Point mutations in a minibinder against a sensory transduction regulator

Target, the sensory transduction regulator of Allisonella histaminiformans: MAEAIRKNNKGPLFQQYLEEKNMAQAFERQQSNDSTQKMIFMTAIPVGNYRLLGTIITDNTMFVITRFHLGYVNRKDGHYDAFMHYLAEVNARHALFKMLVTEDGRVFIDSCCPFLDESFDPFSVNVTFSLVVDFLQNNYEEVLKHLDRPGDAREGISLSVN

Starting binder, 88 residues: STRRMLDELLLKFLFLMIFALFGDRKNYEALKKEYLEGQKETKKAIKEDAKKGYPNAEAYMKTLERMKKRDEKDMKKMEKEMDEAEKQ

The binder meets the target mainly through helix 1. Its early turns lie against a helical stretch of the target from Phe123 to Val133, its middle covers target Met23, Ala26 and Phe27, and its far end reaches target strand residues Ala44, Pro46 and Arg51 and the loop from Leu159 to Asn162. From helix 3, binder Arg70 forms a salt bridge with target Asp134.

All structures and binding outcomes here come from computation, not experiment. Each candidate is compared with its parent, the best design up to that point.

(1) The mutation p.Phe15Asp replaces an aromatic ring in helix 1 that rests against target Met23, Ala26, Phe27 and Asn126. Computed binding goes down sharply, and the parent is kept. Asp15 forms a salt bridge with target Lys21 but retains only Met23 of the ring's partners, and neighbouring contacts shift. A small, charged side chain probably cannot make up for the lost cover over this largely nonpolar patch.

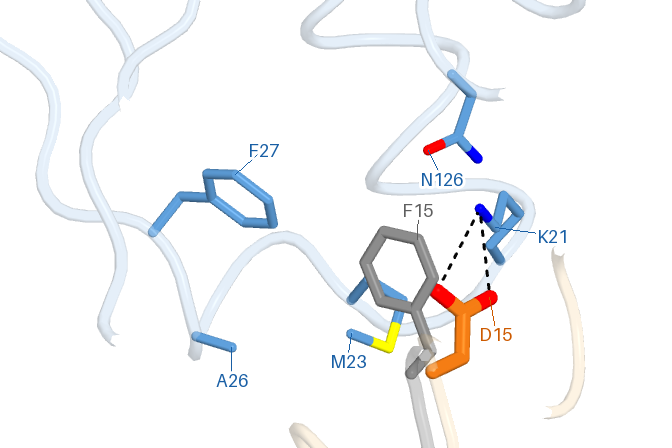
The p.Phe15Asp site, with the old side chain in gray, the new one in orange, and target Lys21, Met23, Ala26, Phe27 and Asn126 in blue. Only one of the repeated predictions is pictured each time, with dashes for its possible hydrogen bonds; the text counts only contacts that most of the models share.

(2) One turn along, p.Ile18Ser puts a small polar residue in place of an isoleucine that touches target Ala26. This candidate is predicted to bind far more weakly and is set aside. It cannot be placed reliably on the target, so its contacts are unknown. Loss of hydrophobic bulk near the centre of the interface is a plausible cause.

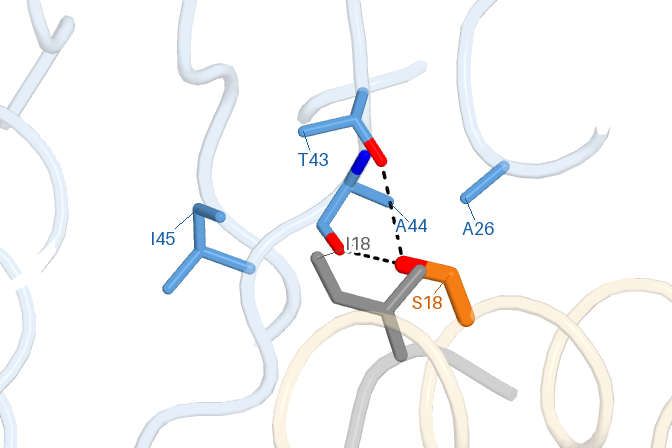
The p.Ile18Ser site with target Ala26, Thr43, Ala44 and Ile45.

(3) Binder Phe19 also lies against target Ala26, and p.Phe19Lys exchanges its ring for a flexible, positively charged chain. The candidate scores far below the parent, which stays. No dependable bound arrangement emerges, so contacts cannot explain the result, although a charge may be poorly tolerated where the ring sheltered a nonpolar surface.

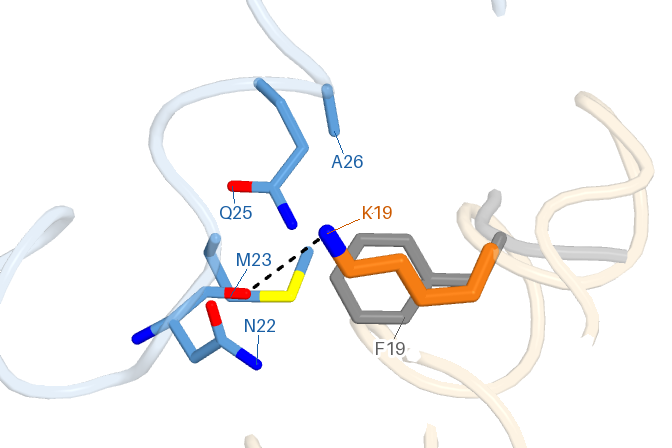
The p.Phe19Lys site with target Asn22, Met23, Gln25 and Ala26.

(4) In helix 3, p.Asp74Met changes a residue that has no stable contact with the target. Computed binding goes up, and this candidate becomes the parent. Met74 makes no lasting contact either, while a salt bridge appears elsewhere, between binder Glu8 and target Lys21. The effect is presumably indirect: methionine favors helices more than aspartate does and may help the binder's own packing.

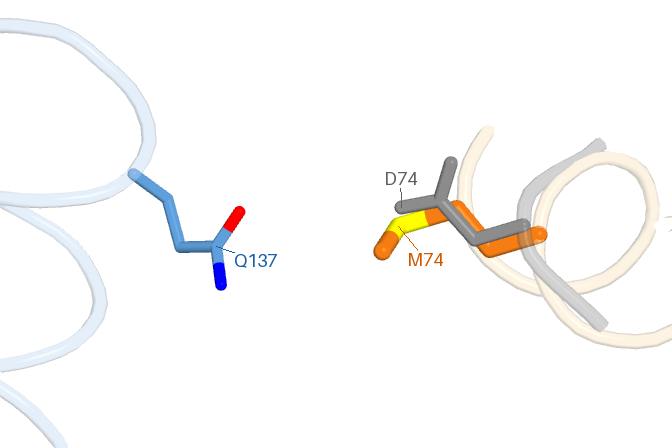
The p.Asp74Met site with target Gln137.

(5) Early in helix 1, p.Asp7Tyr substitutes a large aromatic residue for an aspartate lying against target Phe123 and Val127. Predicted binding is about the same, and the mutation is not kept. Tyr7 still touches target Val127 but trades Phe123 for Leu131, and binder Phe22 picks up target Ile157. The gains and the loss may roughly cancel.

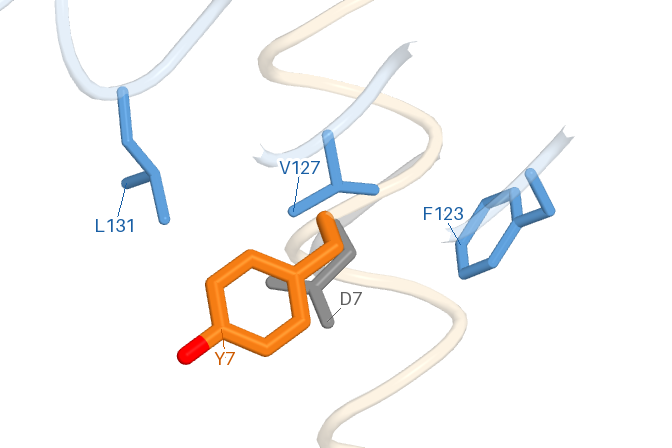
The p.Asp7Tyr site with target Phe123, Val127 and Leu131.

(6) The mutation p.Leu11Ile moves the branch point of a helix 1 side chain that, in the parent, touches target Phe123. The modelled interface improves, and Ile11 is carried forward alongside Met74. It contacts target Met23, Asn126 and Val127 as well as Phe123. Binder Leu10 also gains target Asp134, and binder Met17 gains target Gln137. Because leucine and isoleucine are equal in size, a better match of shape is the likely reason.

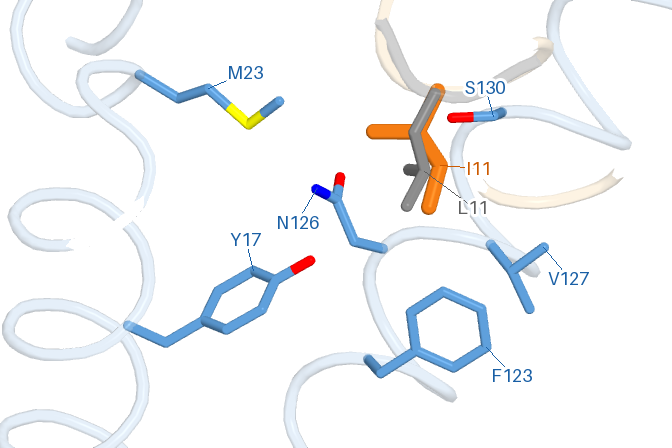
The p.Leu11Ile site with target Tyr17, Met23, Phe123, Asn126, Val127 and Ser130.

(7) Binder Leu14 sits mid-helix against target Phe129, Ser130 and Val133, and p.Leu14Thr makes it smaller and adds a hydroxyl. The candidate is predicted to bind more tightly and takes over as parent. Thr14 keeps the same neighbours and forms a hydrogen bond to target Ser130. Binder Leu21 gains target Ile45 and loses a hydrogen bond to target Asn162, although their main chains remain linked. The benefit probably comes from pairing with the serine while preserving the packing.

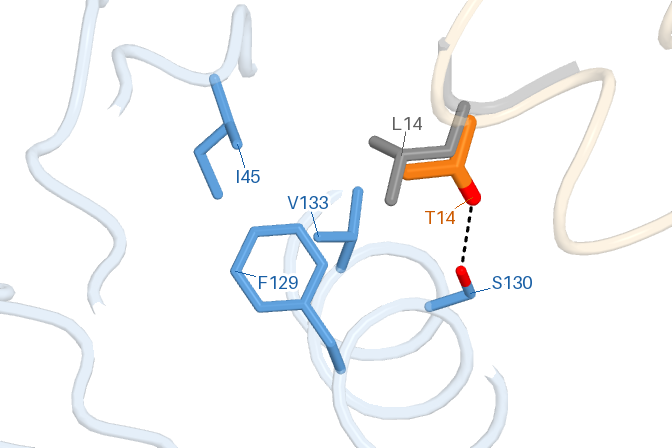
The p.Leu14Thr site with target Ile45, Phe129, Ser130 and Val133.

(8) Near the end of helix 1, p.Leu21Glu introduces a charge where leucine contacts target Ala44, Ile45, Pro46 and Arg51 and shares a main-chain hydrogen bond with Asn162. The candidate scores about level with the parent and is not adopted. Glu21 forms a salt bridge with target Arg51, still touches Pro46 and hydrogen-bonds to Asn162, but gives up Ala44 and Ile45. Binder Thr14 and Met17 lose target Phe129 and Pro46, respectively. The polar gains may offset the lost packing, or the position may simply be tolerant.

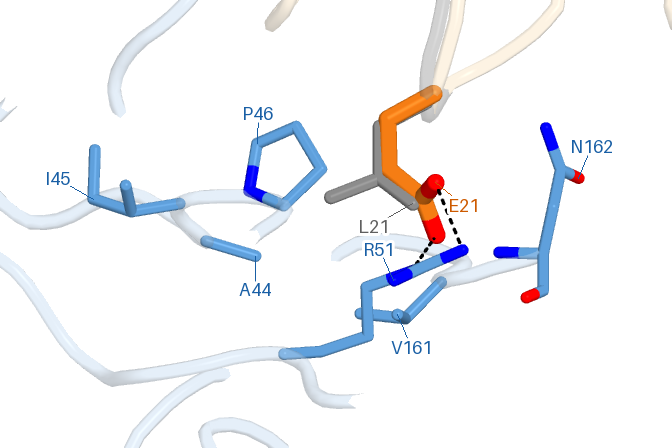
The p.Leu21Glu site with target Ala44, Ile45, Pro46, Arg51, Val161 and Asn162.

(9) In helix 2, p.Glu34Asp shortens an acidic side chain that only grazes target Asn22. Computed binding hardly moves, so Glu34 stays. Asp34 has no persistent contact with the target, which suggests that the original marginal contact contributes little.

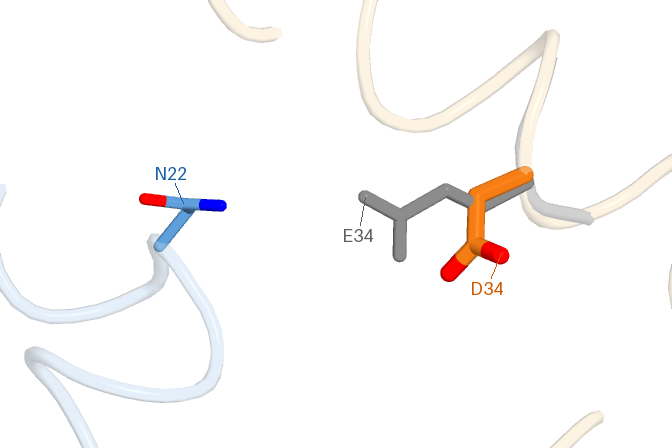
The p.Glu34Asp site with target Asn22.

(10) The mutation p.Phe22Ser removes a helix 1 ring that nestles among target Ala26, Ala44, Leu159 and Val161. The candidate is expected to bind about as well as the parent, which is retained. Ser22 makes no stable target contact, binder Ile18 gains target Thr43, and binder Thr14 loses target Phe129. The contacts do not explain why so much packing can be lost at so little cost.

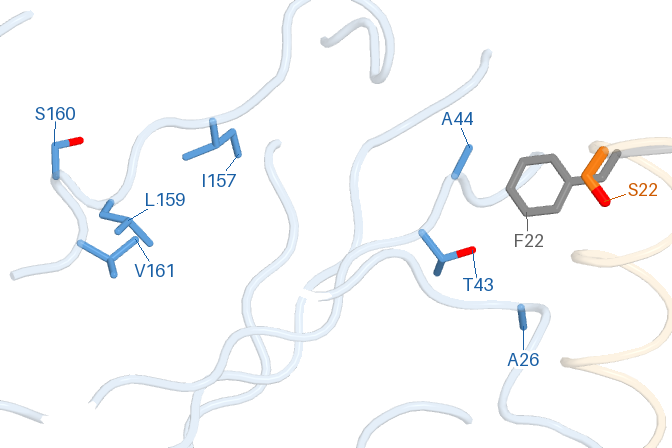
The p.Phe22Ser site with target Ala26, Thr43, Ala44, Leu159 and Val161.

(11) With p.Asp7Leu, a nonpolar residue of similar shape replaces the aspartate beside target Phe123 and Val127. Predicted binding is essentially unchanged, and Asp7 remains. Leu7 touches the same target residues. Taken with the tyrosine variant, this suggests that extra hydrophobicity brings little at this end of the helix.

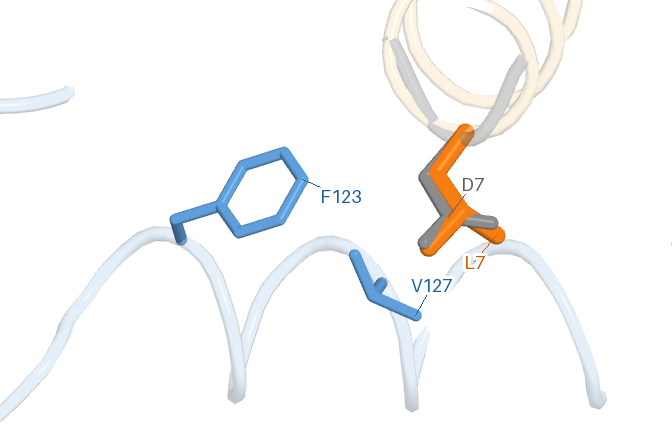
The p.Asp7Leu site with target Phe123 and Val127.

(12) The mutation p.Leu21Ala cuts back to a methyl group the side chain that lies across target Ala44, Ile45, Pro46 and Arg51. Computed binding holds roughly steady, and the parent stands. Ala21 touches only target Pro46, and the main-chain bond to target Asn162 is gone. Since both glutamate and alanine are accepted, the contacts made from this position appear dispensable.

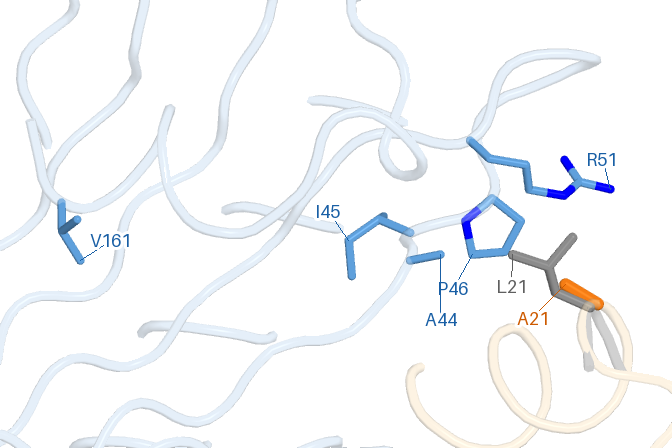
The p.Leu21Ala site with target Ala44, Ile45, Pro46, Arg51 and Val161.

(13) In p.Phe22Gln, a polar amide takes the place of the ring that contacts target Ala26, Ala44, Leu159 and Val161. The candidate scores on a par with the parent and is not carried forward. Gln22 replaces that packing with a hydrogen bond to the backbone of target Ala26. Serine fares similarly without such a bond, so tolerance is a likelier explanation than compensation.

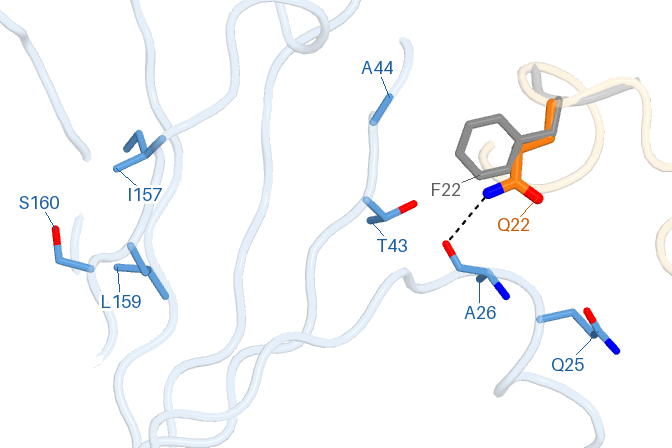
The p.Phe22Gln site with target Gln25, Ala26, Ala44 and Leu159.

(14) Binder Ile18 touches target Ala26 and Ile45 in the current parent, and p.Ile18Met gives it a longer, unbranched nonpolar chain. There is no clear change in predicted binding, and isoleucine is kept. Met18 holds those contacts and extends to target Thr43 and Phe129, while the salt bridge from binder Glu8 to target Lys21 disappears. The contrast with serine, tested in an earlier parent, suggests that hydrophobic bulk matters more here than exact shape.

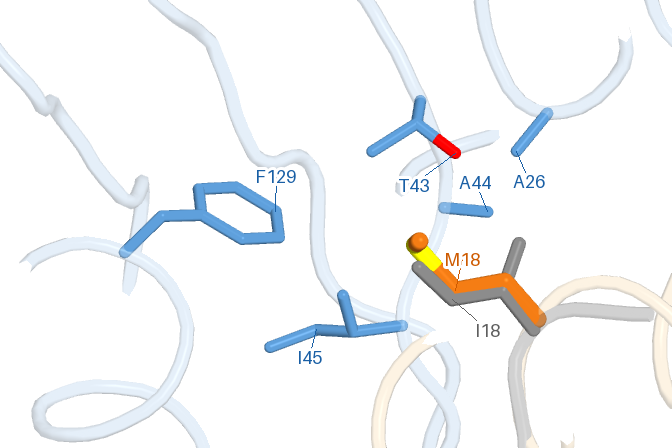
The p.Ile18Met site with target Ala26, Thr43, Ala44, Ile45 and Phe129.

(15) The mutation p.Phe22Leu puts a smaller hydrophobic group where the ring meets target Ala26, Ala44, Leu159 and Val161. Expected binding is much like that of the parent, which is left in place. Leu22 reaches only target Ala26. As with serine and glutamine, the result implies that the ring's contacts with the target strand and loop add little.

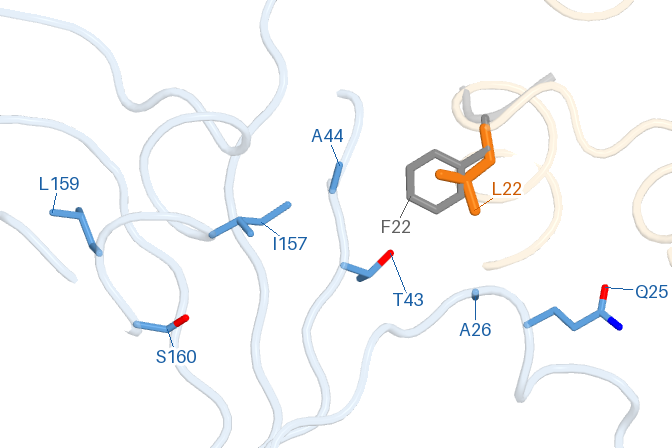
The p.Phe22Leu site with target Gln25, Ala26, Ala44 and Leu159.

(16) In helix 2, p.Asn27Ser shortens a polar residue that just brushes target Gln25. The modelled interface neither improves nor deteriorates appreciably, and the mutation is dropped. Ser27 forms a hydrogen bond to target Gln25, while binder Leu21 loses target Ile45. A bond at the rim competes with water and probably yields little net gain.

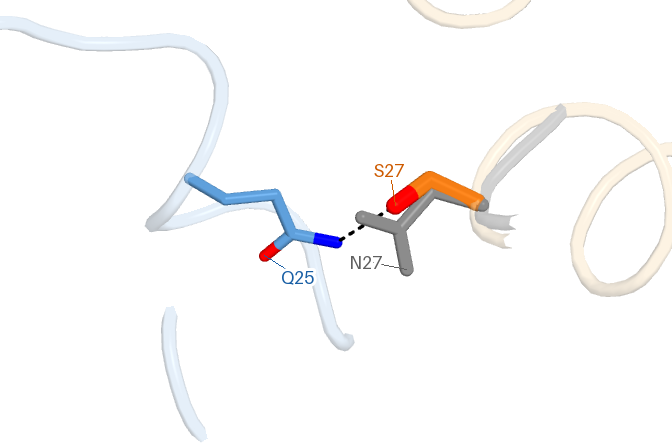
The p.Asn27Ser site with target Gln25.

The best design overall is candidate 7, which carries p.Leu11Ile, p.Leu14Thr and p.Asp74Met. It is expected to be a much stronger binder than the starting design, and its interface is predicted with confidence.

Final sequence: STRRMLDELLIKFTFLMIFALFGDRKNYEALKKEYLEGQKETKKAIKEDAKKGYPNAEAYMKTLERMKKRDEKMMKKMEKEMDEAEKQ

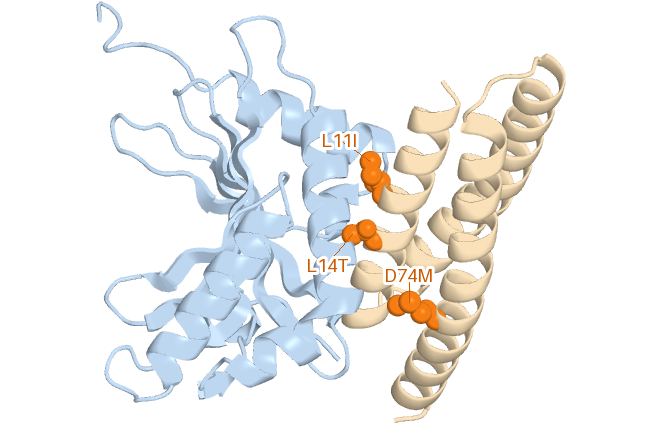
The final complex, with the target in pale blue, the binder in pale orange, and the side chains that differ from the start as orange spheres.

For this target, the predictions favor a binder helix with a largely hydrophobic central face. That means phenylalanine at position 15 over target Met23, Ala26 and Phe27, isoleucine or methionine at 18 against target Ala26 and Ile45, and phenylalanine at 19 beside target Gln25 and Ala26. Isoleucine is preferred to leucine at 11, where it spans target Met23, Phe123, Asn126 and Val127. Threonine is preferred at 14, where it both packs and hydrogen-bonds to target Ser130. Methionine is favored over aspartate at 74, apparently for indirect reasons.

The changes to avoid are small polar or charged replacements in the hydrophobic centre, since binder Asp15, Ser18 and Lys19 each lower predicted binding greatly. Binder positions 7, 21, 22, 27 and 34 accept every replacement tried, and the new salt bridge, hydrogen bonds and nonpolar contacts made there bring no clear computed benefit.